# Designing a minibinder against a DeoR/GlpR family regulator from Clostridium botulinum

The target was a DeoR/GlpR family DNA-binding transcription regulator from Clostridium botulinum, possibly one domain of it. The binder was a 68-residue minibinder.

Target sequence: MYQEERMNKILEYLKINKRIKVDEICKMCNVSRDTARRDLVNLEKEGAILRTHGGAILPNTRGKVKNYEDRLLTYPTEKKLIAKLATSLIKNTDKLIMDSSTTVQIFAEMLEVENLSVITNSINLAHTLSKKANIDIHLLGGILDCEYKFLYGPSTIDMLSNYFADKACIGALGISESRPQQIWK

Starting binder sequence: MIFDIDLDEARRLLRRARRFRTNLEFLISIFRQFREAEEEDDGEVATFKAVIDKKKNNALIIFDRKKR

Computed backbone of the complex, before any changes:
């Protein structure tokens, strides 16, 4: 099993079970304890997990992740600036995947390209884009997360796999808290 | 600011973002599609740009698959 596949399996397990032990990684991925520990070191360096004695947990984000409406009001000037700059990267007739993000929503509001196709799992993005002319909207189905306003589950992923896209636009918040310095150099 | 980044840098930025955990399966599916374009290539090249604010609190990551 390749390293990327192992790391994704570890994260999927943690999403469900909230914690994982090194022995569970060895059994699940059929790898040595040294390989499992190396995978955890790599995931920790990327900020995806917190190491524990003998394993890992997901960082607790339940009380730290604001709901969609509060995030929409967070850093509005900065989001508008990066959203406007990002619109210069989109061309007429692009097929674009958009994730559920308040920064992506501000970007979507600013788009002025013709004949855009958008694939999204966000009900807020679909609503925003429906007010614009000349955009084909492919809203992915699935289970709705009412707090964060995105559709998820196996049917959502299945539908996404049936689309071809030229581009994807994905938002990230709080990146400076995670050692972002190396990409600016 | 717009930065050209590679796939590994894009993955690291998005795994470190606070919202990574709530949309993981969707992000993995996107990464797979654009990684396949980068790896298979006869005519497709995947490129990645990070559009980041001055305070480095917010980014938009643009995945692009181009033929040539």
């Amino acid at each position: 099993m390749y390293q990327e596949e192992r790391m994704n399996k570890i994260l999927e397990y943690l999403k469900i079970n909230k914690r994982i032990k090194v022995d569970e990684i060895c059994k699940m991925c059929n790898v040595s304890r040294d390989t499992a520990r190396r995978d955890l070191v790599n995931l920790e360096k990327e900020g995806a997990i917190l190491r524990t004695h003998g394993g890992a947990i997901l960082p607790n984000t339940r009380g730290k992740v604001k709901n969609y409406e509060d995030r929409l009001l967070t850093y509005p000037t900065e989001k508008k600036l990066i959203a406007k700059l990002a619109t210069s990267l989109i061309k007429n007739t692009d097929k674009l995947i958009m994730d559920s993000s308040t920064t992506v929503q501000i970007f979507a509001e600013m788009l002025e390209v013709e004949n855009l196709s958008v694939i999204t799992n966000s009900i807020n993005l679909a609503h925003t884009l429906s007010k614009k002319a000349n955009i084909d909207i492919h809203l992915l189905g699935g289970i709705l997360d009412c707090e964060y306003k995105f559709l998820y589950g196996p049917s959502t992923i299945d539908m996404l796999s049936n689309y071809f896209a030229d581009k994807a636009c994905i938002g990230a918040l709080g990146i400076s808290e995670s050692r972002p310095q190396q990409i600016w150099k | 600011m717009i930065f050209d980044i590679d796939l590994d840098e894009a993955r690291r930025l998005l795994r470190r973002a606070r919202r990574f955990r709530t949309n993981l399966e969707f992000l993995i599916s996107i990464f797979r599609q654009f990684r396949e374009a980068e790896e298979e290539d006869d005519g497709e090249v995947a490129t990645f740009k990070a559009v980041i604010d001055k305070k480095k609190n917010n980014a938009l990551i643009i995945f692009d698959r181009k033929k040539r």

Every structure described here was modelled, and every verdict on binding came from a computed judgement of the interface, not from a laboratory measurement.

The binder sat against a largely greasy surface. Its strand 3 (residues 58 to 65) ran beside the target strand containing Lys167 to Leu173, joined to it by backbone hydrogen bonds. Binder Leu60 pointed into a pocket lined by target Ile82, Thr103 and Phe107. On helix 2, binder Phe26 filled a second pocket formed by target Ile97, Leu140, Ile157 and Leu160, while Phe34 lay over Asp166, Lys167 and Ala168. Target Trp184 and Glu78 bordered the site. The starting design was the first parent sequence.

## Trial 1: L27I/D53E/F63L/R65Q

Together, these four substitutions were predicted to be strongly deleterious, so the parent sequence stayed as it was. Binder Ile27 lost the packing that Leu27 had made on target Ile170. Glu53 moved from Glu78 towards Ile82 and Leu85. Leu63 kept Phe63's contacts with Ala168 and Ile170. Gln65 still hydrogen-bonded to the backbone of Ala165 but no longer packed on Phe164 and Asp166. Losing arginine's positive charge beside Asp166 may have contributed, though the trial cannot isolate it.

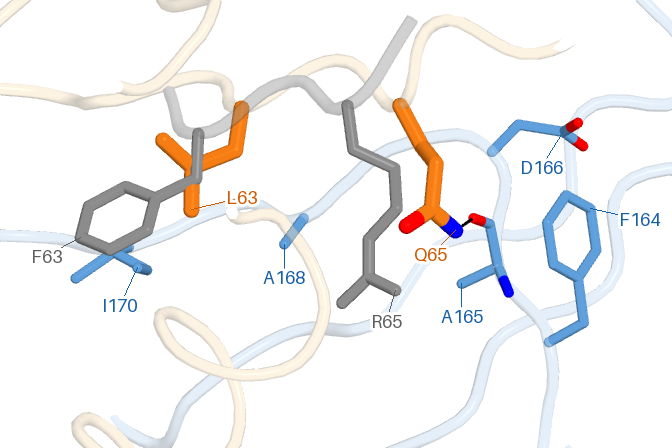
Close-up of F63L and R65Q, with the old side chains in gray, the new ones in orange and target residues Phe164, Ala165, Asp166, Ala168 and Ile170 in blue. Dashes in these pictures mark polar contacts in a single prediction; only those that persist from model to model count as bonds in the text.

## Trial 2: K49F/N57I/I62D/F63I

This set was predicted to bind much worse, and none of it was kept. The model gave no reliable placement of the binder, so new contacts could not be compared with old ones. In the parent sequence, Lys49 packed on target Leu89, Asn57 hydrogen-bonded to Ser176, Ile62 packed on Leu89 and Cys169, and Phe63 covered Ala168 and Ile170. A likely problem was Asp62, which put a negative charge where a greasy side chain had been.

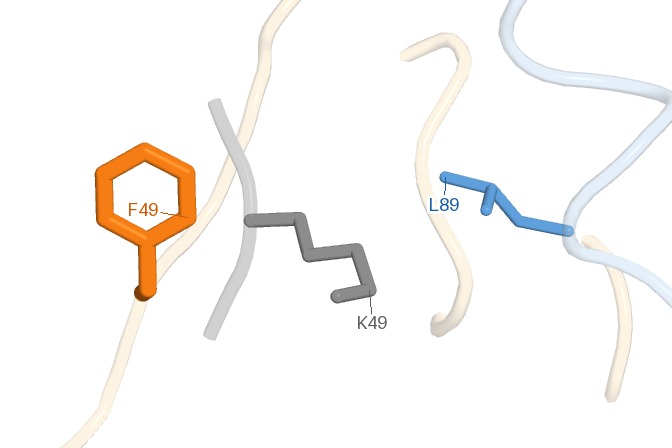
Close-up of K49F near target Leu89, with the variant laid onto the earlier design's pose.

## Trial 3: S29Y/I30M

Predicted affinity fell, and the parent sequence was retained. Binder Ser29 had only grazed target Ile157 and Leu160, whereas Tyr29 packed on both and on Ser161. Met30 kept Ile30's contacts with Ile97 and Ile170 and added Ala168. Elsewhere, Phe34 lost Asp166 and Leu60 lost Cys169. The local contacts grew, so they do not explain the decline.

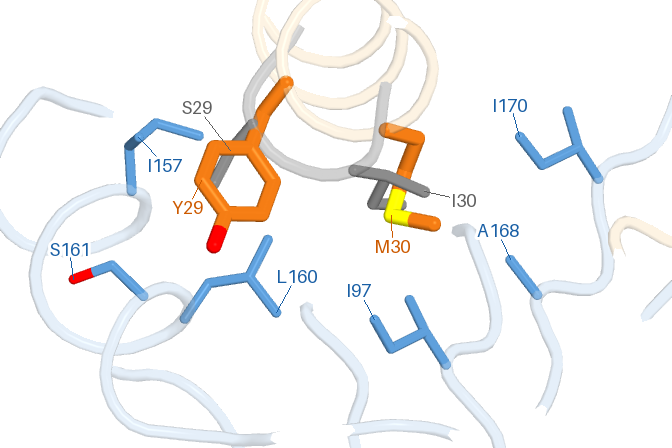
Close-up of S29Y and I30M, with target residues Ile97, Ile157, Leu160, Ser161, Ala168 and Ile170.

## Trial 4: N57L/F63L

The pair was predicted to destabilize the complex, and neither substitution was carried forward. Binder Leu57 still packed on target Tyr75 and kept the backbone hydrogen bond with Gly174, but the hydrogen bond to Ser176 was gone. That fits leucine's lack of a polar side chain. Leu63 again held Ala168 and Ile170, while nearby Leu60 lost packing on Ile82, Ala83 and Cys169. Which substitution did the harm remains open.

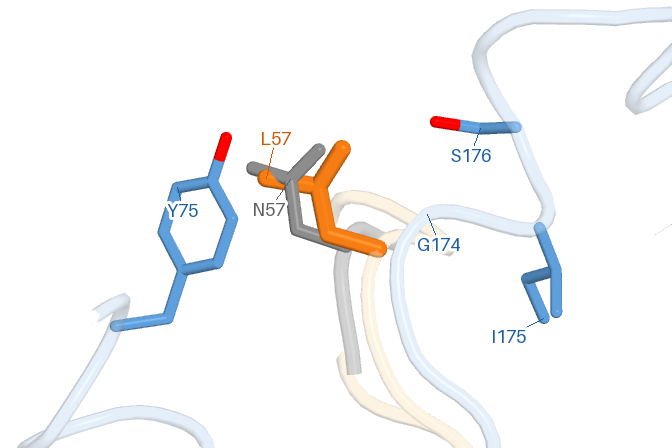
Close-up of N57L, with target residues Tyr75, Gly174, Ile175 and Ser176.

## Trial 5: F26I/K56R/A59D/D64E

This combination was predicted to be very harmful, leaving the parent sequence unchanged. In place of Phe26, Ile26 kept target Asn121 and Ile157 and reached Thr156, but gave up Ile97, Asp99, Leu140 and Leu160. Arg56 lost Lys56's hydrogen bonds to Ser176 and most of its contact with Trp184. Asp59 kept the backbone pairing with Ala172, and Glu64 still packed on Lys167. Isoleucine is smaller than phenylalanine and probably filled the pocket less well, but the other substitutions may also have mattered.

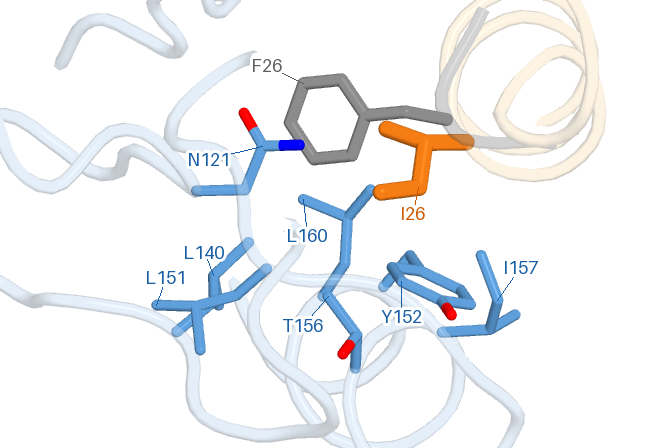
Close-up of F26I, with target residues Asn121, Leu140, Leu151, Tyr152, Thr156, Ile157 and Leu160.

## Trial 6: R15E/L27A/L60F/R65F

Predicted affinity dropped sharply, and the parent sequence stood. Position 15 had no steady target contact before or after. Ala27 only grazed target Ile170, where Leu27 had packed, plausibly because alanine is so small. Phe60 stayed in its pocket, trading Ala83 for Ala86. Phe65 lost Arg65's side-chain hydrogen bond to the backbone of Ala165, though its own backbone stayed paired with Asp166. A new salt bridge from binder Arg21 to target Asp99 did not rescue the set.

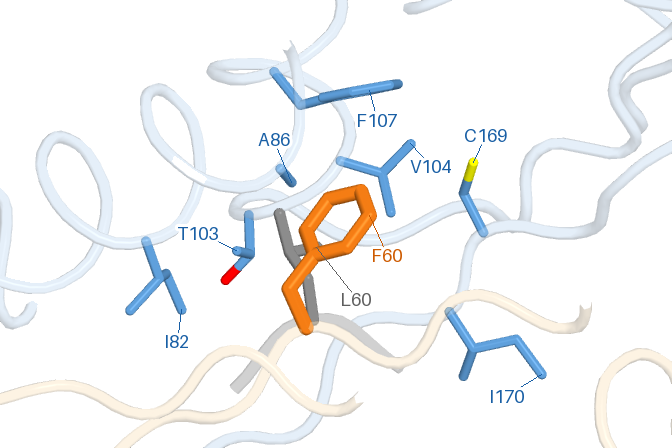
Close-up of L60F, with target residues Ile82, Ala86, Thr103, Val104, Phe107, Cys169 and Ile170.

## Trial 7: R18T/R21Y/A59M/R65Y

These substitutions were predicted to bind far worse as a group, and all were dropped. Arg21 had hydrogen-bonded to the backbone of target Gly47 and packed on Pro59; Tyr21 packed on Ser101 and Ala172 instead. Thr18 gained Ile175, and Met59 gained Ala172 and Trp184 while keeping its backbone pairing. Tyr65 kept only the backbone hydrogen bond with Asp166. As with Gln65 and Phe65, a positive charge was missing beside that aspartate, a possible but unproven cause.

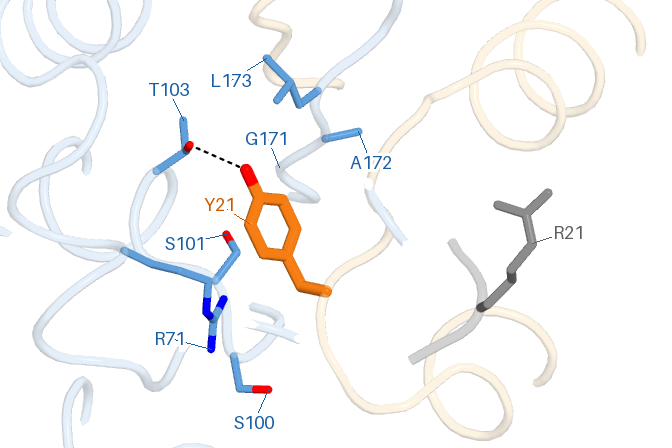
Close-up of R21Y, with the old binder laid onto the new pose and target residues Arg71, Ser100, Ser101, Thr103, Gly171, Ala172 and Leu173.

## Trial 8: R15Y/R16Y/A59V/I61L

This set was predicted to be beneficial, and all four substitutions entered the parent sequence. Where Arg15 had made no steady contact, Tyr15 hydrogen-bonded to the backbone of target Gly47 and packed on Leu50 and Pro59. Tyr16 left Ser178 for Leu50. Val59 kept the backbone pairing with Ala172 and packed on Ala172 and Ile175; Leu61 kept its pairing with Ile170. The tyrosines offer large aromatic surfaces that plausibly suit Leu50 and Pro59, but the gain belongs to the group.

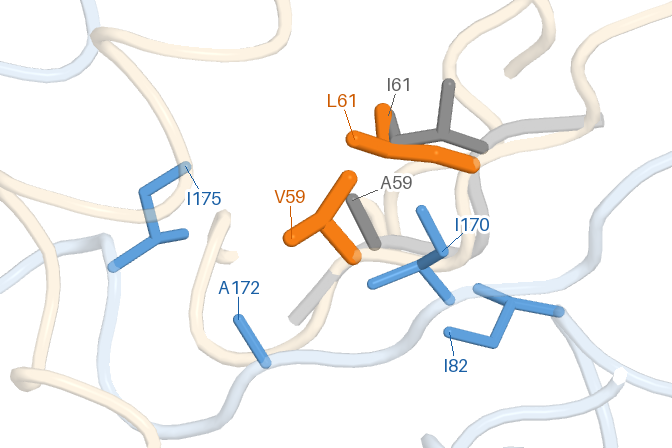
Close-up of A59V and I61L, with target residues Ile82, Ile170, Ala172 and Ile175.

## Trial 9: E9W/F20H

The two substitutions were predicted to be neutral, and the parent sequence was kept. Glu9 had barely met target Ile183, whereas Trp9 packed on Ile183 and Trp184. His20 settled on Arg62 and Tyr148. Meanwhile Leu13 lost Trp184, Arg11 lost Gly47 and Ala17 lost Ile175. These losses may have offset the gains.

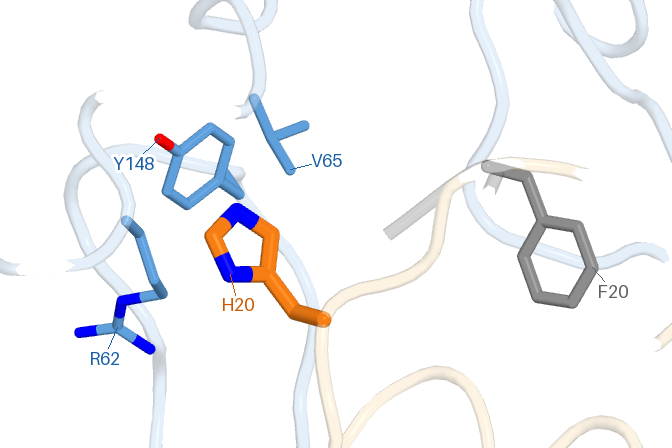
Close-up of F20H, with the old binder laid onto the new pose and target residues Arg62, Val65 and Tyr148.

## Trial 10: F34Y/R35W/I52K/L61F

The group was predicted to destabilize the complex severely, so nothing was carried forward. The binder also shifted on the target. Tyr34 kept Phe34's packing on Asp166, Lys167 and Ala168 and added hydrogen bonding to the target backbone. Trp35 lost Arg35's hydrogen bond to the backbone of Lys45. Phe61 kept its pairing and packed on Ile170. Lys52 gave up Ile52's packing on Trp184, and its charge probably suited that greasy contact poorly.

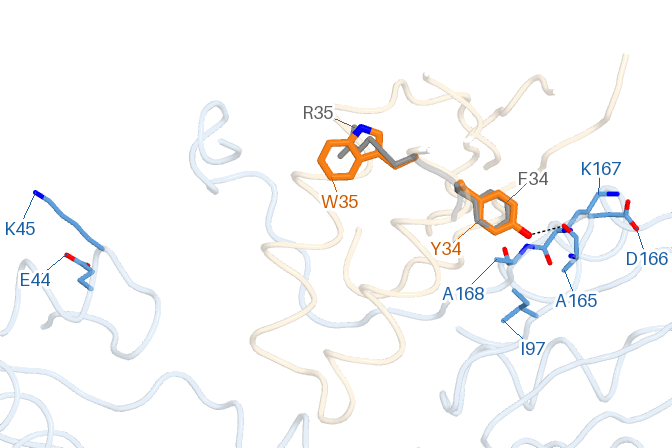
Close-up of F34Y and R35W, with target residues Glu44, Lys45, Ile97, Ala165, Asp166, Lys167 and Ala168.

## Trial 11: K56Q/R65K

No meaningful change in binding was predicted, and the parent sequence remained in place. Gln56 lost Lys56's hydrogen bonds to target Ser176 and Gln181, leaving only light contact. Lys65 no longer packed on Phe164 and Asp166, but it kept the hydrogen bond to the backbone of Ala165 and the backbone pairing with Asp166. Lysine also preserved the positive charge, which may be why this change at position 65 was tolerated.

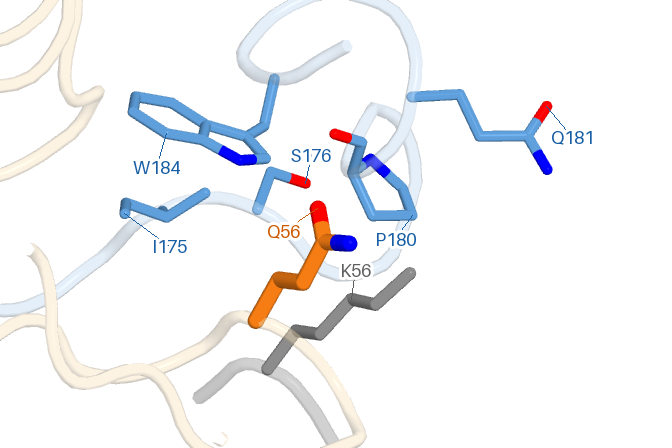
Close-up of K56Q, with target residues Ile175, Ser176, Pro180, Gln181 and Trp184.

## Trial 12: L14F/F63W

This pair was predicted to be markedly deleterious, and the parent sequence was left alone. Phe14 still packed on target Ile170, as Leu14 had. Trp63 kept the backbone pairing with Ala168 but lost Phe63's packing on Ala168 and Ile170, and binder Ile30 also came away from Ile170. Tryptophan may simply have been too large for the space.

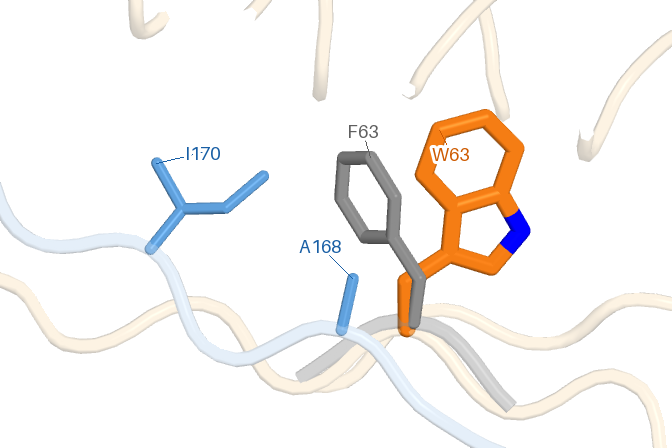
Close-up of F63W, with target residues Ala168 and Ile170.

## Trial 13: L13R/I62Y

Binding was predicted to be much worse, and both substitutions were discarded. The modelled placement was again unreliable, so only the lost setting can be described. Leu13 had packed on target Ile175 and Trp184, and Ile62 on Ala86, Leu89 and Cys169. Arg13 brought charge to a greasy contact, a reasonable suspect, though Tyr62 was not tested separately.

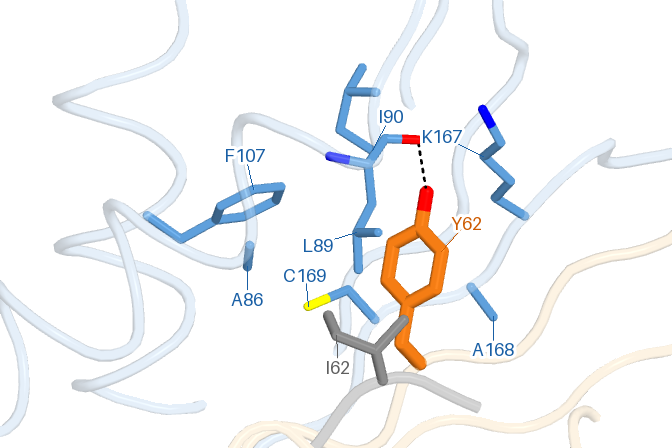
Close-up of I62Y, with target residues Ala86, Leu89, Ile90, Phe107, Lys167, Ala168 and Cys169.

## Trial 14: F34M/K56P

The pair was predicted to be highly harmful, and the parent sequence did not change. Met34 kept target Lys167 and Ala168 but lost Asp166. Pro56 kept the backbone hydrogen bond with Ser176 but lost Lys56's contacts with Gln181. K56Q had lost those too in a trial predicted to be neutral, so their absence alone seems an insufficient explanation. Replacing aromatic Phe34 is the likelier cause, but this was not isolated.

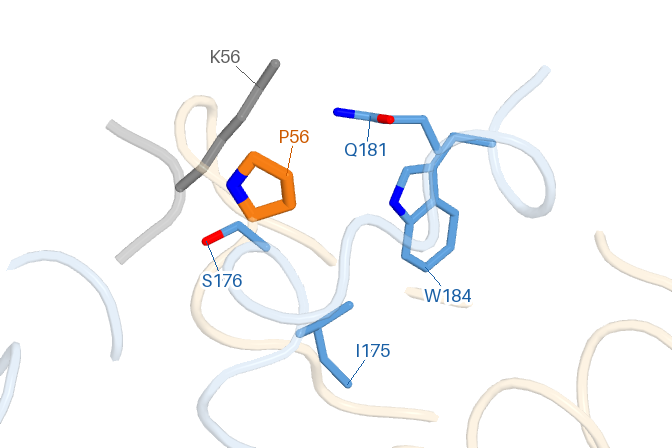
Close-up of K56P, with target residues Ile175, Ser176, Gln181 and Trp184.

## Trial 15: R18P/N58P

Predicted affinity rose, and both prolines joined the parent sequence. Asn58 had only skimmed its surroundings; Pro58 packed on target Tyr75, Glu78, Lys79 and Ile82. Pro18 exchanged Arg18's contact with Gly174 for one with Gly63. Proline's nonpolar side chain plausibly suits Tyr75 and Ile82 better than polar asparagine, but the two prolines were never separated.

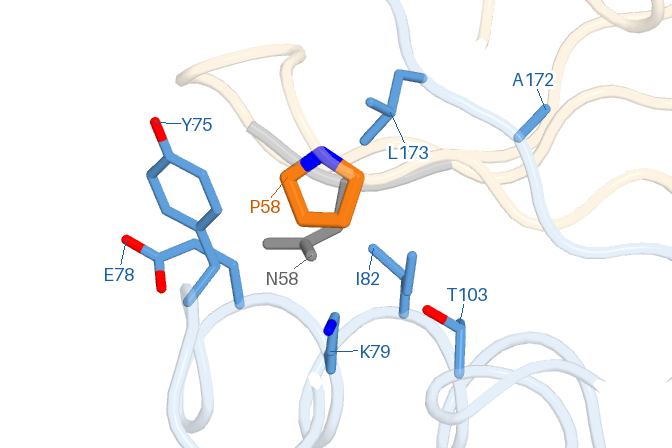
Close-up of N58P, with target residues Tyr75, Glu78, Lys79, Ile82, Thr103, Ala172 and Leu173.

## Trial 16: F63L/D64E

These substitutions were predicted to bind far worse, and the parent sequence was retained. Leu63 kept the pairing with target Ala168 and the packing on Ala168 and Ile170, and Glu64 still packed on Lys167. Farther away, Ala17 lost Leu173 and Pro18 lost Gly63. The contacts do not account for so large a predicted drop.

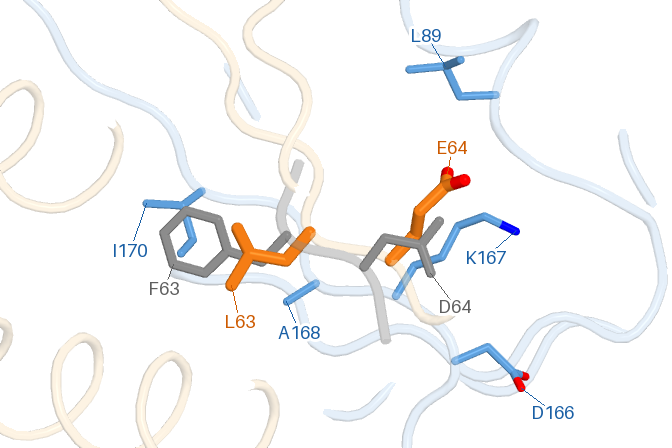
Close-up of F63L and D64E, with target residues Leu89, Asp166, Lys167, Ala168 and Ile170.

## The final design

The best design was the parent sequence left by trial 15, carrying R15Y/R16Y/R18P/N58P/A59V/I61L. It was predicted to bind better than the starting design.

Final binder sequence: MIFDIDLDEARRLLYYAPRFRTNLEFLISIFRQFREAEEEDDGEVATFKAVIDKKKNPVLLIFDRKKR

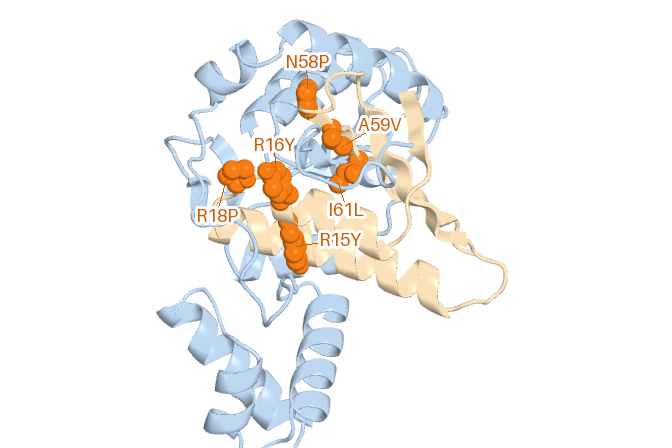
The whole final complex, with the target in pale blue, the binder in pale orange and the side chains that differ from the start as orange spheres.

## What this target wants from a binder

The predictions favored a strand paired with target residues 166 to 172 and carrying greasy side chains. Leu60 and Ile62 served the surface around Ile82, Phe107, Leu89 and Cys169. Phe63 deserves the most caution: leucine, isoleucine and tryptophan there all appeared in sets predicted to be worse, though never alone. Val59 and Leu61 belonged to a favorable set.

Position 65, beside target Asp166, favored a positive charge. Lysine was tolerated, while glutamine, phenylalanine and tyrosine occurred only in strongly unfavorable groups. On helix 2, the evidence favored keeping Phe26, Leu27 and Phe34, again with the doubt that comes from combined substitutions.

At the edges, the predictions favored tyrosines at 15 and 16 near the loop containing Leu50 and Pro59, and prolines at 18 and 58, the latter against Tyr75 and Ile82. Asn57 was best left polar, since both greasy replacements came in unfavorable sets. Position 56 accepted glutamine, but arginine and proline came only in harmful combinations.

The main things to avoid were charge at greasy positions such as 13, 52 and 62, and changes to the aromatic residues at 26, 34 and 63. Extra contact alone was not a reliable guide: S29Y/I30M gained packing and was still predicted to bind worse.